The site on the antitoxin VbhA domain-containing protein from Cyanobacteriota posed a problem of mixed chemistry: a binder had to cover aromatic and aliphatic side chains while accommodating the lysines, arginines and glutamates among them. All structures and binding outcomes described here were predicted by computer, not measured at the bench.

Target sequence: MKISRPNAKNPTAEEIRELEKLKATIERATADGKVTRQELETIKALEWADGKISVQELELYRTLILEKIEKGELEYEW

Starting antibody Fv: VH: QVQLQESGPGLVKPSQTLSLTCSFSGFSLSTSSVAVGWIRQPSGKGLEWLAHILRKDKTFYNPSLKSRLTISKDTSKNQVSLKITSVTAADTAVYFCARLRSPYNGGDSWGQGTLVTVSS VL: DIQMTQSTSSLSASVGDRVTITCRASQSIFYNLNWYQQKPGKAVKLLIYWASLLASGVPSRFSGSGSGTDYTLTISSLQQEDFATYFCQQTSSNSYTFGQGTKLEIK

Predicted starting complex, target first:
């Protein structure tokens, strides 16, 4: 069997746990089809207090929150 | 088919109150995520955000102009209004209204704008 | 107040060119950056929100990138309809300040 492309960067076990934690937090905050500014600021404060976001965390935030708000699939309470 | 249209007086004398109305269709202020806002652009200059309003009369104002601004709505008519008191020549601009889906996108649908000139 | 600077006020290019437009914030804005297109006689159009997210109905030749204080809008292959003025806007603070605009003109 030939491996024909470079591996994508594989997350560590810790990185997987952090992504799963972030996803669960977002799912709880958005479970009723709504999300508040306070909930989003809490995510930023807890997950990204030092201003560092992994590429994978940024993608989760973008797809599960921001794109859904833009498309009208998630209601944002200001 | 989201549409917004501004209407205003065209010409206003200094010290008077400028009143603007935004009429919109294709959406309503019935959800907590949607706002209608006002932005202005003096001739040949940049854009300046003024104010926006949500369904429960929650309002946000540009802090540098807040003492002169009042934003209000009539949800039964799908209208949002802006008043600017004590106008000067510095308030001469094209005025736009826009729909905001979140504080992050700043305006995803805009009207064509209406020119207001403040002149003696 | 967060100041937004578009250091280039106008830019000349030809159809088919790859074009970049830059925007700098006076402090970090954490991806809270939008791009708009303005043409005379037309409604202002949102292109990009949150630095890199494409707004509904915007062609894929438009893309946004950047972080911290420095952000760019890229048009990968310029089309005739892309000649316009482009504005950045920060949404990190409640003041929602805009850059001064960059006019993209036919070379």
């Amino acid at each position: 069997m030939k491996i024909s492309r470079p591996n994508a960067k594989n997350p560590t076990a810790e990185e997987i746990r952090e992504l799963e934690k972030l996803k669960a937090t977002i799912e709880r905050a958005t479970a009723d089809g709504k999300v508040t500014r306070q909930e989003l600021e809490t995510i930023k404060a807890l997950e990204w207090a030092d201003g560092k976001i992994s590429v994978q965390e940024l993608e989760l935030y973008r797809t599960l929150i921001l794109e859904k708000i833009e498309k009208g699939e998630l209601e944002y309470e200001w | 088919q989201v549409q917004l249209q501004e209407s205003g007086p065209g010409l206003v004398k200094p010290s008077q109150t400028l009143s603007l109305t935004c009429s919109f269709s294709g959406f309503s202020l019935s959800t907590s995520s949607v706002a209608v806002g006002w932005i202005r652009q003096p001739s040949g200059k940049g854009l300046e955000w003024l104010a926006h309003i949500l369904r429960k009369d929650k309002t946000f104002y540009n802090p540098s102009l807040k003492s002169r601004l009042t934003i209000s709505k009539d949800t039964s008519k799908n209208q949002v209004s802006l008043k600017i008191t004590s106008v000067t020549a510095a308030d001469t601009a094209v005025y736009f209204c826009a729909r905001l889906r979140s504080p992050y996108n700043g305006g995803d649908s805009w009207g064509q704008g209406t020119l207001v000139t403040v002149s003696s | 107040d967060i100041q937004m600077t578009q250091s280039t006020s106008s830019l000349s290019a030809s159809v088919g060119d790859r074009v970049t437009i830059t925007c700098r914030a006076s402090q970090s804005i954490f991806y809270n950056l939008n791009w708009y297109q303005q043409k005379p006689g037309k409604a202002v159009k949102l292109l990009i929100y949150w630095a890199s997210l494409l707004a509904s109905g915007v062609p894929s030749r438009f893309s946004g990138s950047g972080s911290g204080t420095d952000y760019t809008l890229t048009i990968s292959s310029l089309q005739q309809e892309d000649f316009a003025t482009y504005f950045c806007q920060q949404t990190s603070s409640n003041s929602y300040t805009f850059g001064q605009g960059t006019k993209l003109e036919i070379k």

Binder residues are marked heavy or light, and numbering runs sequentially along each chain rather than by an antibody scheme. At the start, the heavy loops surrounded the target's C-terminal W78 and nearby Y76, while the light chain lay against a helical surface bearing target L58, Y61, L66 and E70. Each trial was compared with the reference, meaning the best design up to that point.

Trial 1, heavy P103→T, came out behind in the prediction. The CDR-H3 proline had rested against target Y76 and W78, and the variant could not be placed reliably. Threonine probably gave up both the ring's fit against these aromatics and its restraint on the loop.

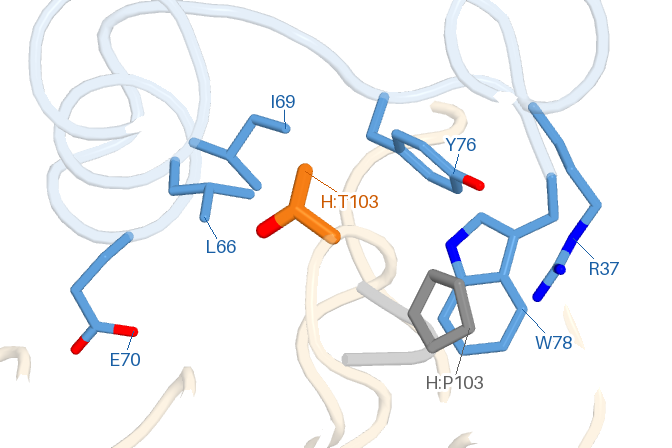
Heavy P103→T near target Y76 and W78, with the old side chain gray, the new one orange and target residues blue. In every panel, a dashed line is a polar contact in that particular model; the text follows the consensus of the predictions, so the two can differ.

With light Y49→H, trial 2 was expected to be a weaker binder. This framework tyrosine had hydrogen-bonded to the backbone of target L66 and leaned on L66 and E70. No dependable complex emerged, but the shorter, more polar histidine may have been unable to reach the same partners.

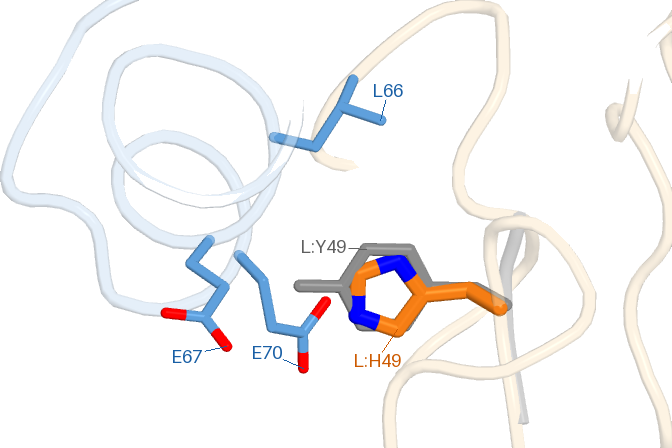
Light Y49→H beside target L66, E67 and E70.

Trial 3 combined heavy S102→D + light S56→I and fell behind in the prediction. The CDR-H3 serine had sat against target Y76, while the CDR-L2 serine only grazed target E70. A carboxylate beside an aromatic surface could be costly, but the variant's placement was uncertain and neither substitution was tested alone.

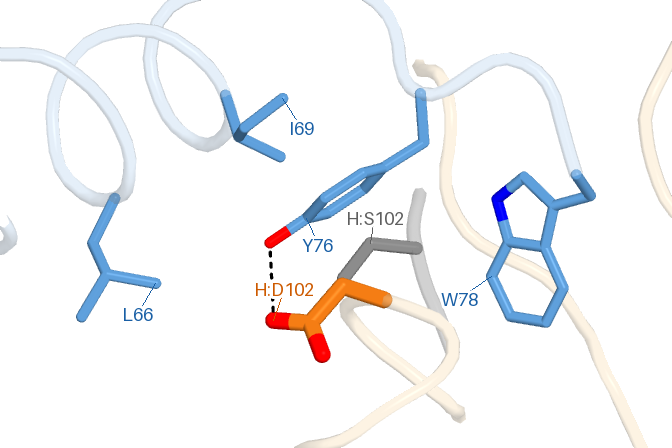
Heavy S102→D among target L66, I69, Y76 and W78.

Heavy S32→A, in trial 4, came out about level with the reference and was not kept. The CDR-H1 serine had skimmed target E75, Y76 and W78. In a shifted pose, alanine lay against E75 and made a backbone hydrogen bond to W78. Light Y31 gained a hydrogen bond to the backbone of target G51, but light Y49 lost its packing against target L66, so gains and losses may have cancelled.

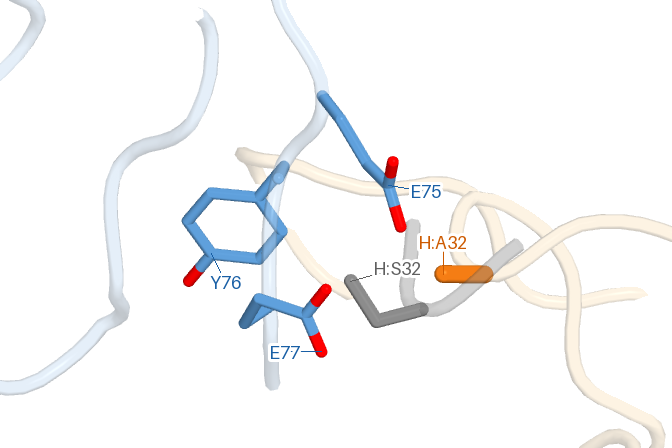
Heavy S32→A next to target E75, Y76 and E77.

In trial 5, heavy H52→W left predicted binding essentially unchanged, and the reference stood. Either ring at this CDR-H2 position contacted target W78. The larger indole brought no evident benefit, even with a new hydrogen bond from heavy S33 to target E75.

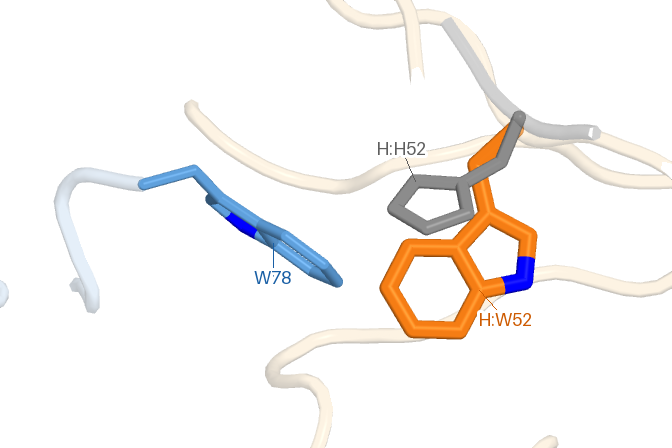
Heavy H52→W beside target W78.

Trial 6, heavy A35→V, came out far ahead in the prediction and became the reference. Both side chains at this CDR-H1 position touched target W78, but valine's extra methyl groups plausibly filled the space beside the indole more snugly. Elsewhere, heavy Y104 gained contact with target L66, while heavy F60 lost contact with W78.

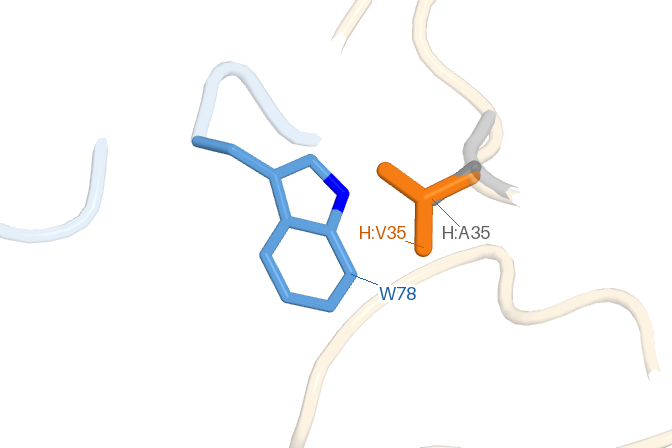
Heavy A35→V with target W78.

Heavy L100→N was expected to make a much weaker binder in trial 7. The CDR-H3 leucine had been part of the nonpolar lining around target W78, and the variant had no reliable pose. Asparagine is of similar size, so the likely fault was a polar amide where hydrocarbon had been.

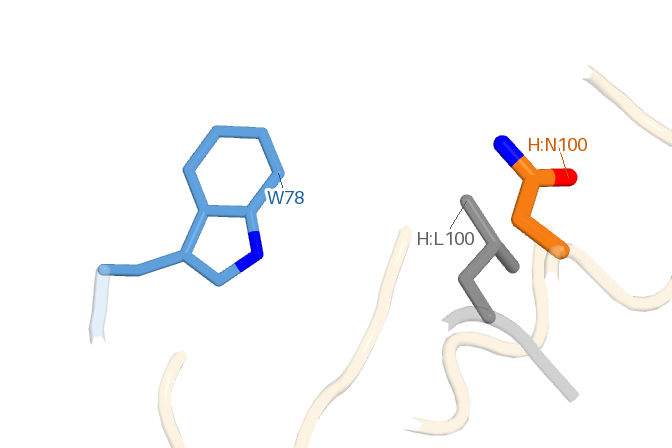
Heavy L100→N next to target W78.

Trial 8, heavy S102→N + heavy N105→D, landed far behind in the prediction. Heavy S102 had contacted target Y76, and heavy N105 had lain against target I69 while hydrogen-bonding to the L66 backbone. Both new side chains bonded to target Y61 instead, and the binder shifted. CDR-H1 picked up contacts at target I69 and E70, but heavy S33 and L100 lost their hold on W78, which may have outweighed the new polar bonds.

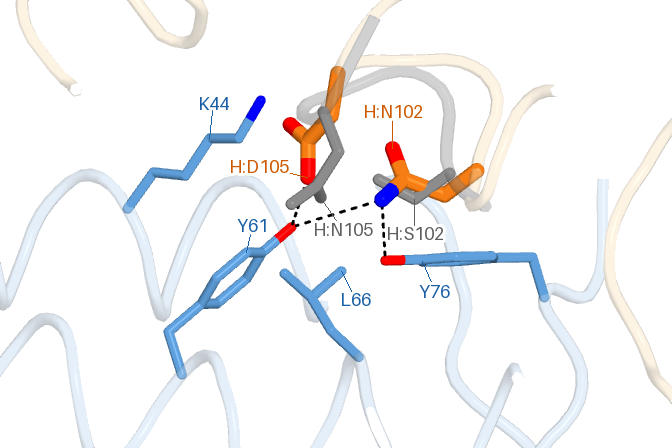
Heavy S102→N + heavy N105→D with target K44, Y61, L66 and Y76.

Heavy S33→W + light L53→I put trial 9 ahead in the prediction, and both were carried forward. The CDR-H1 tryptophan kept the backbone hydrogen bonds to target E75 and W78 and extended its packing from E75 to E77. The CDR-L2 isoleucine retained target R62 and L66 and added E67. Broader coverage, perhaps of the glutamates' carbon stems, could explain the gain, though neither substitution could be credited separately.

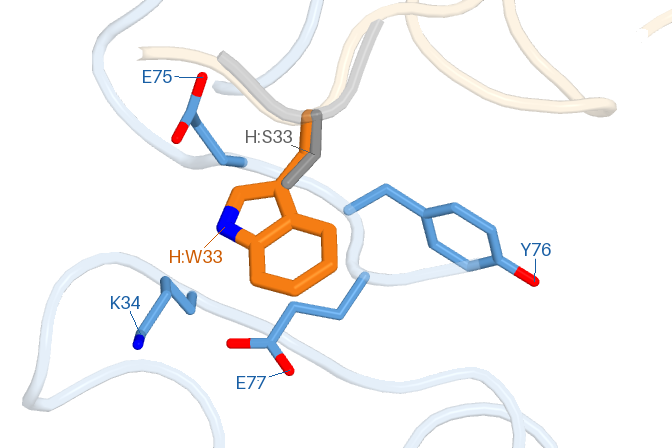
Heavy S33→W alongside target K34, E75, Y76 and E77.

Trial 10 introduced heavy Y104→D and came out far behind in the prediction. The CDR-H3 tyrosine had covered target L40, L66 and Y76. Aspartate kept only L66 of these, adding a salt bridge to target K44 and a hydrogen bond to Y61. The pose moved, separating heavy L100 from target W78, light W50 from target R62 and light I53 from target E67. In this setting, the polar gains apparently did not repay the lost packing.

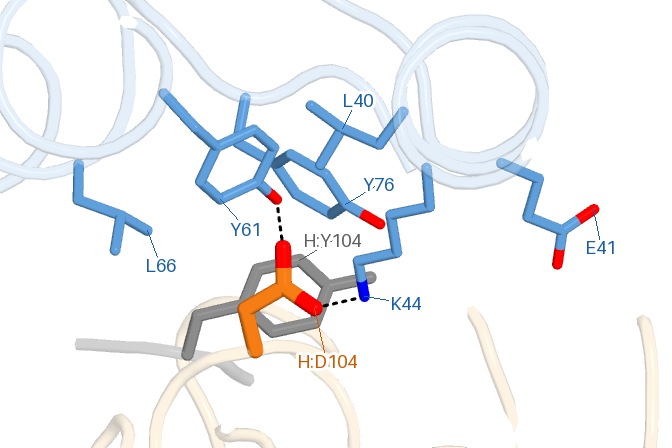
Heavy Y104→D among target L40, K44, Y61, L66 and Y76.

Trial 11, heavy L54→S + heavy Y104→D + light Y31→M + light A55→R, was expected to be a stronger binder and became the reference. Heavy D104 made the same contacts as in trial 10, but heavy L100 now stayed on target W78. In CDR-L1, light M31 reached target I3 and W48, whereas the tyrosine had touched L58. Heavy S54 largely gave up the leucine's contact with W78, while heavy K58 packed against that residue and bonded to its backbone, despite nearing the like charge of target R37. Light R55, like the alanine, hardly met target E70, and CDR-L2 lost some contacts with R62 and E67. The aspartate's effect thus seemed to depend on the accompanying substitutions, though which of them mattered was unresolved.

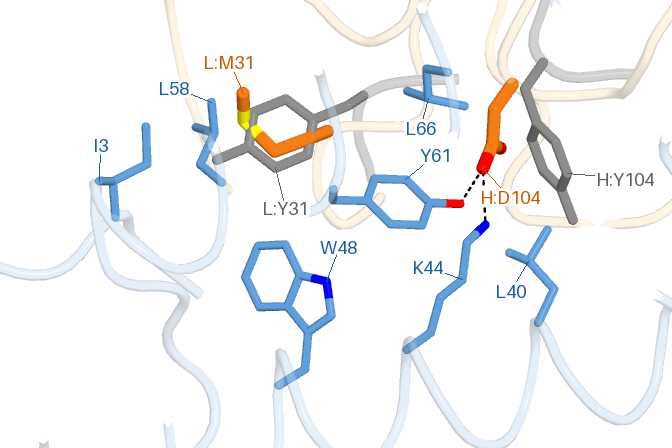
Heavy Y104→D + light Y31→M with target I3, K44, W48, L58 and Y61.

Light F30→Y + light R55→Y roughly tied with the reference in trial 12 and was not adopted. Either aromatic at light position 30 lay against target M1 and W48. Light Y55 made fuller contact with target E70, and light S56 gained a hydrogen bond to it, yet these additions yielded no predicted advantage.

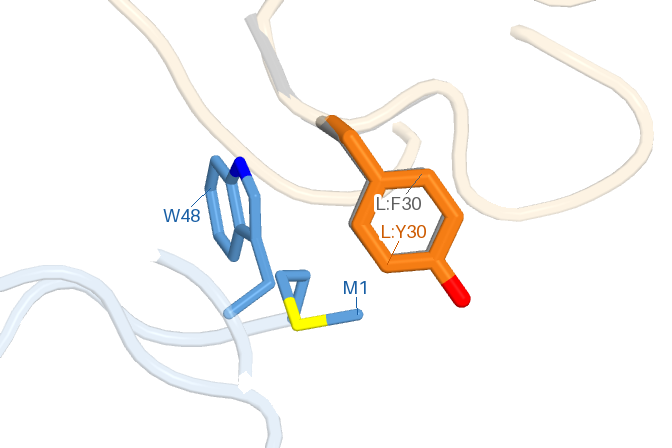
Light F30→Y beside target M1 and W48.

The prediction placed trial 13, heavy P103→A, far behind. Where proline had fitted against target Y76 and W78, alanine only brushed L40, K44, L66 and Y76. The binder shifted, and heavy W33 left target E75 and E77 for I69. Together with trial 1, this suggested that proline supplied both a packing surface and the loop shape on which other contacts depended.

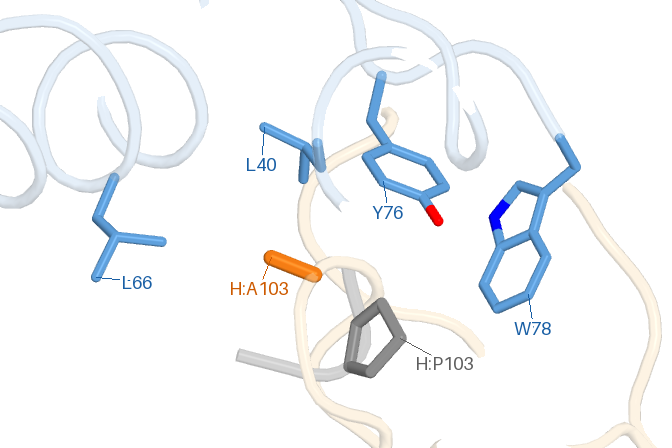
Heavy P103→A near target L40, L66, Y76 and W78.

A much weaker binder was expected from trial 14, heavy S32→R + heavy V35→Y + heavy L100→Y + light F30→L. Heavy R32 formed a salt bridge with target E75, and heavy Y35 still touched W78 while bonding to the Y76 and W78 backbone. However, heavy Y100 made no lasting target contact, heavy W33 lost its backbone hydrogen bonds, and light L30 kept target W48 but not M1. The tyrosines may have crowded the space around W78, although no substitution was isolated.

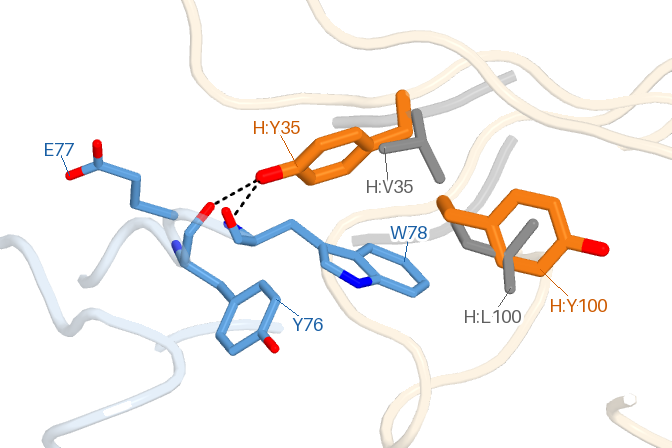
Heavy V35→Y + heavy L100→Y around target Y76, E77 and W78.

Trial 15, heavy R101→G + heavy S102→K + heavy D104→S + light M31→G, trailed far behind in the prediction. Heavy R101 and S102 had together contacted target I69, E70, Y76 and W78, heavy D104 had paired with target K44, and light M31 had covered target I3 and W48. With no trustworthy pose the cause remained uncertain, but lost packing, a lost charge pair and looser glycine-containing loops were all plausible.

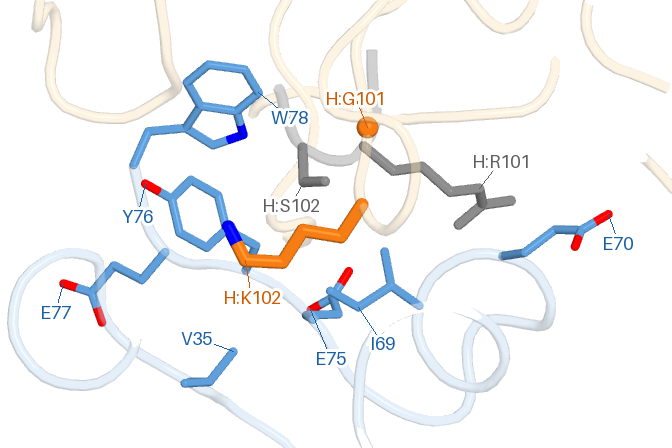
Heavy R101→G + heavy S102→K near target I69, E70, Y76 and W78.

In trial 16, heavy R101→S + light W50→R + light I53→V + light S56→T was expected to bind far more weakly. Heavy S101 scarcely reached target I69 and W78. Light W50 had spanned target L58, Y61 and L66, whereas arginine formed a salt bridge with E47. Light V53 met target L58 instead of R62 and L66, and light T56 lost the backbone hydrogen bond to target E70. The new charge pair seemingly could not replace the combined loss of packing.

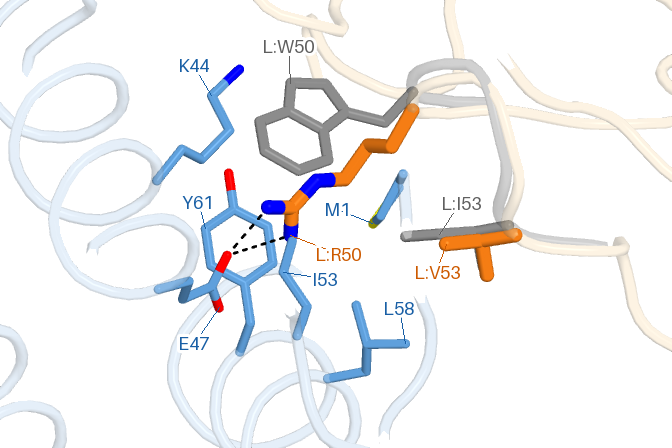
Light W50→R + light I53→V with target K44, E47, L58 and Y61.

The best design overall was that of trial 11, which came out far ahead of the start and had a confidently predicted interface. It carried heavy S33→W + heavy A35→V + heavy L54→S + heavy Y104→D + light Y31→M + light L53→I + light A55→R.

Final sequences: VH: QVQLQESGPGLVKPSQTLSLTCSFSGFSLSTSWVVVGWIRQPSGKGLEWLAHISRKDKTFYNPSLKSRLTISKDTSKNQVSLKITSVTAADTAVYFCARLRSPDNGGDSWGQGTLVTVSS VL: DIQMTQSTSSLSASVGDRVTITCRASQSIFMNLNWYQQKPGKAVKLLIYWASILRSGVPSRFSGSGSGTDYTLTISSLQQEDFATYFCQQTSSNSYTFGQGTKLEIK

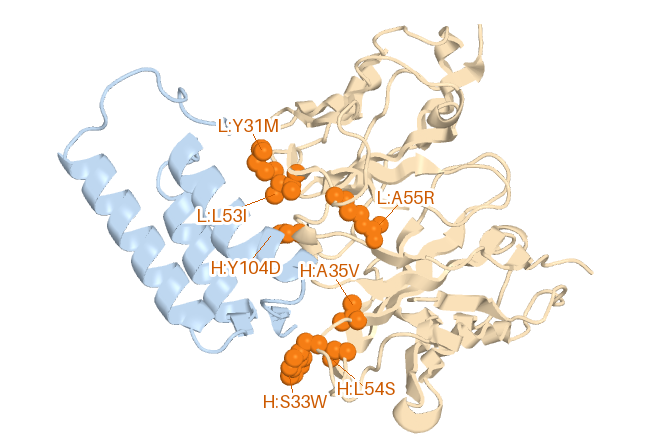
The whole final complex, with the target pale blue, the binder pale orange and side chains that differ from the start as orange spheres.

Above all, the predictions favored a close-fitting nonpolar enclosure for target W78 and Y76, with valine at heavy 35, leucine at heavy 100 and proline at heavy 103. Heavy 52 accepted either histidine or tryptophan. Along the target's helical surface they favored large aromatics, light Y49 and W50. Tryptophan at heavy 33, isoleucine at light 53 and methionine at light 31 were supported only within combinations, as was aspartate at heavy 104 facing target K44, which fared badly alone. They argued against replacing the proline, making heavy 100 polar and, less certainly, crowding W78 with tyrosines or putting larger polar side chains at heavy 102. New salt bridges and hydrogen bonds did not improve predicted binding when the hold on target W78 loosened.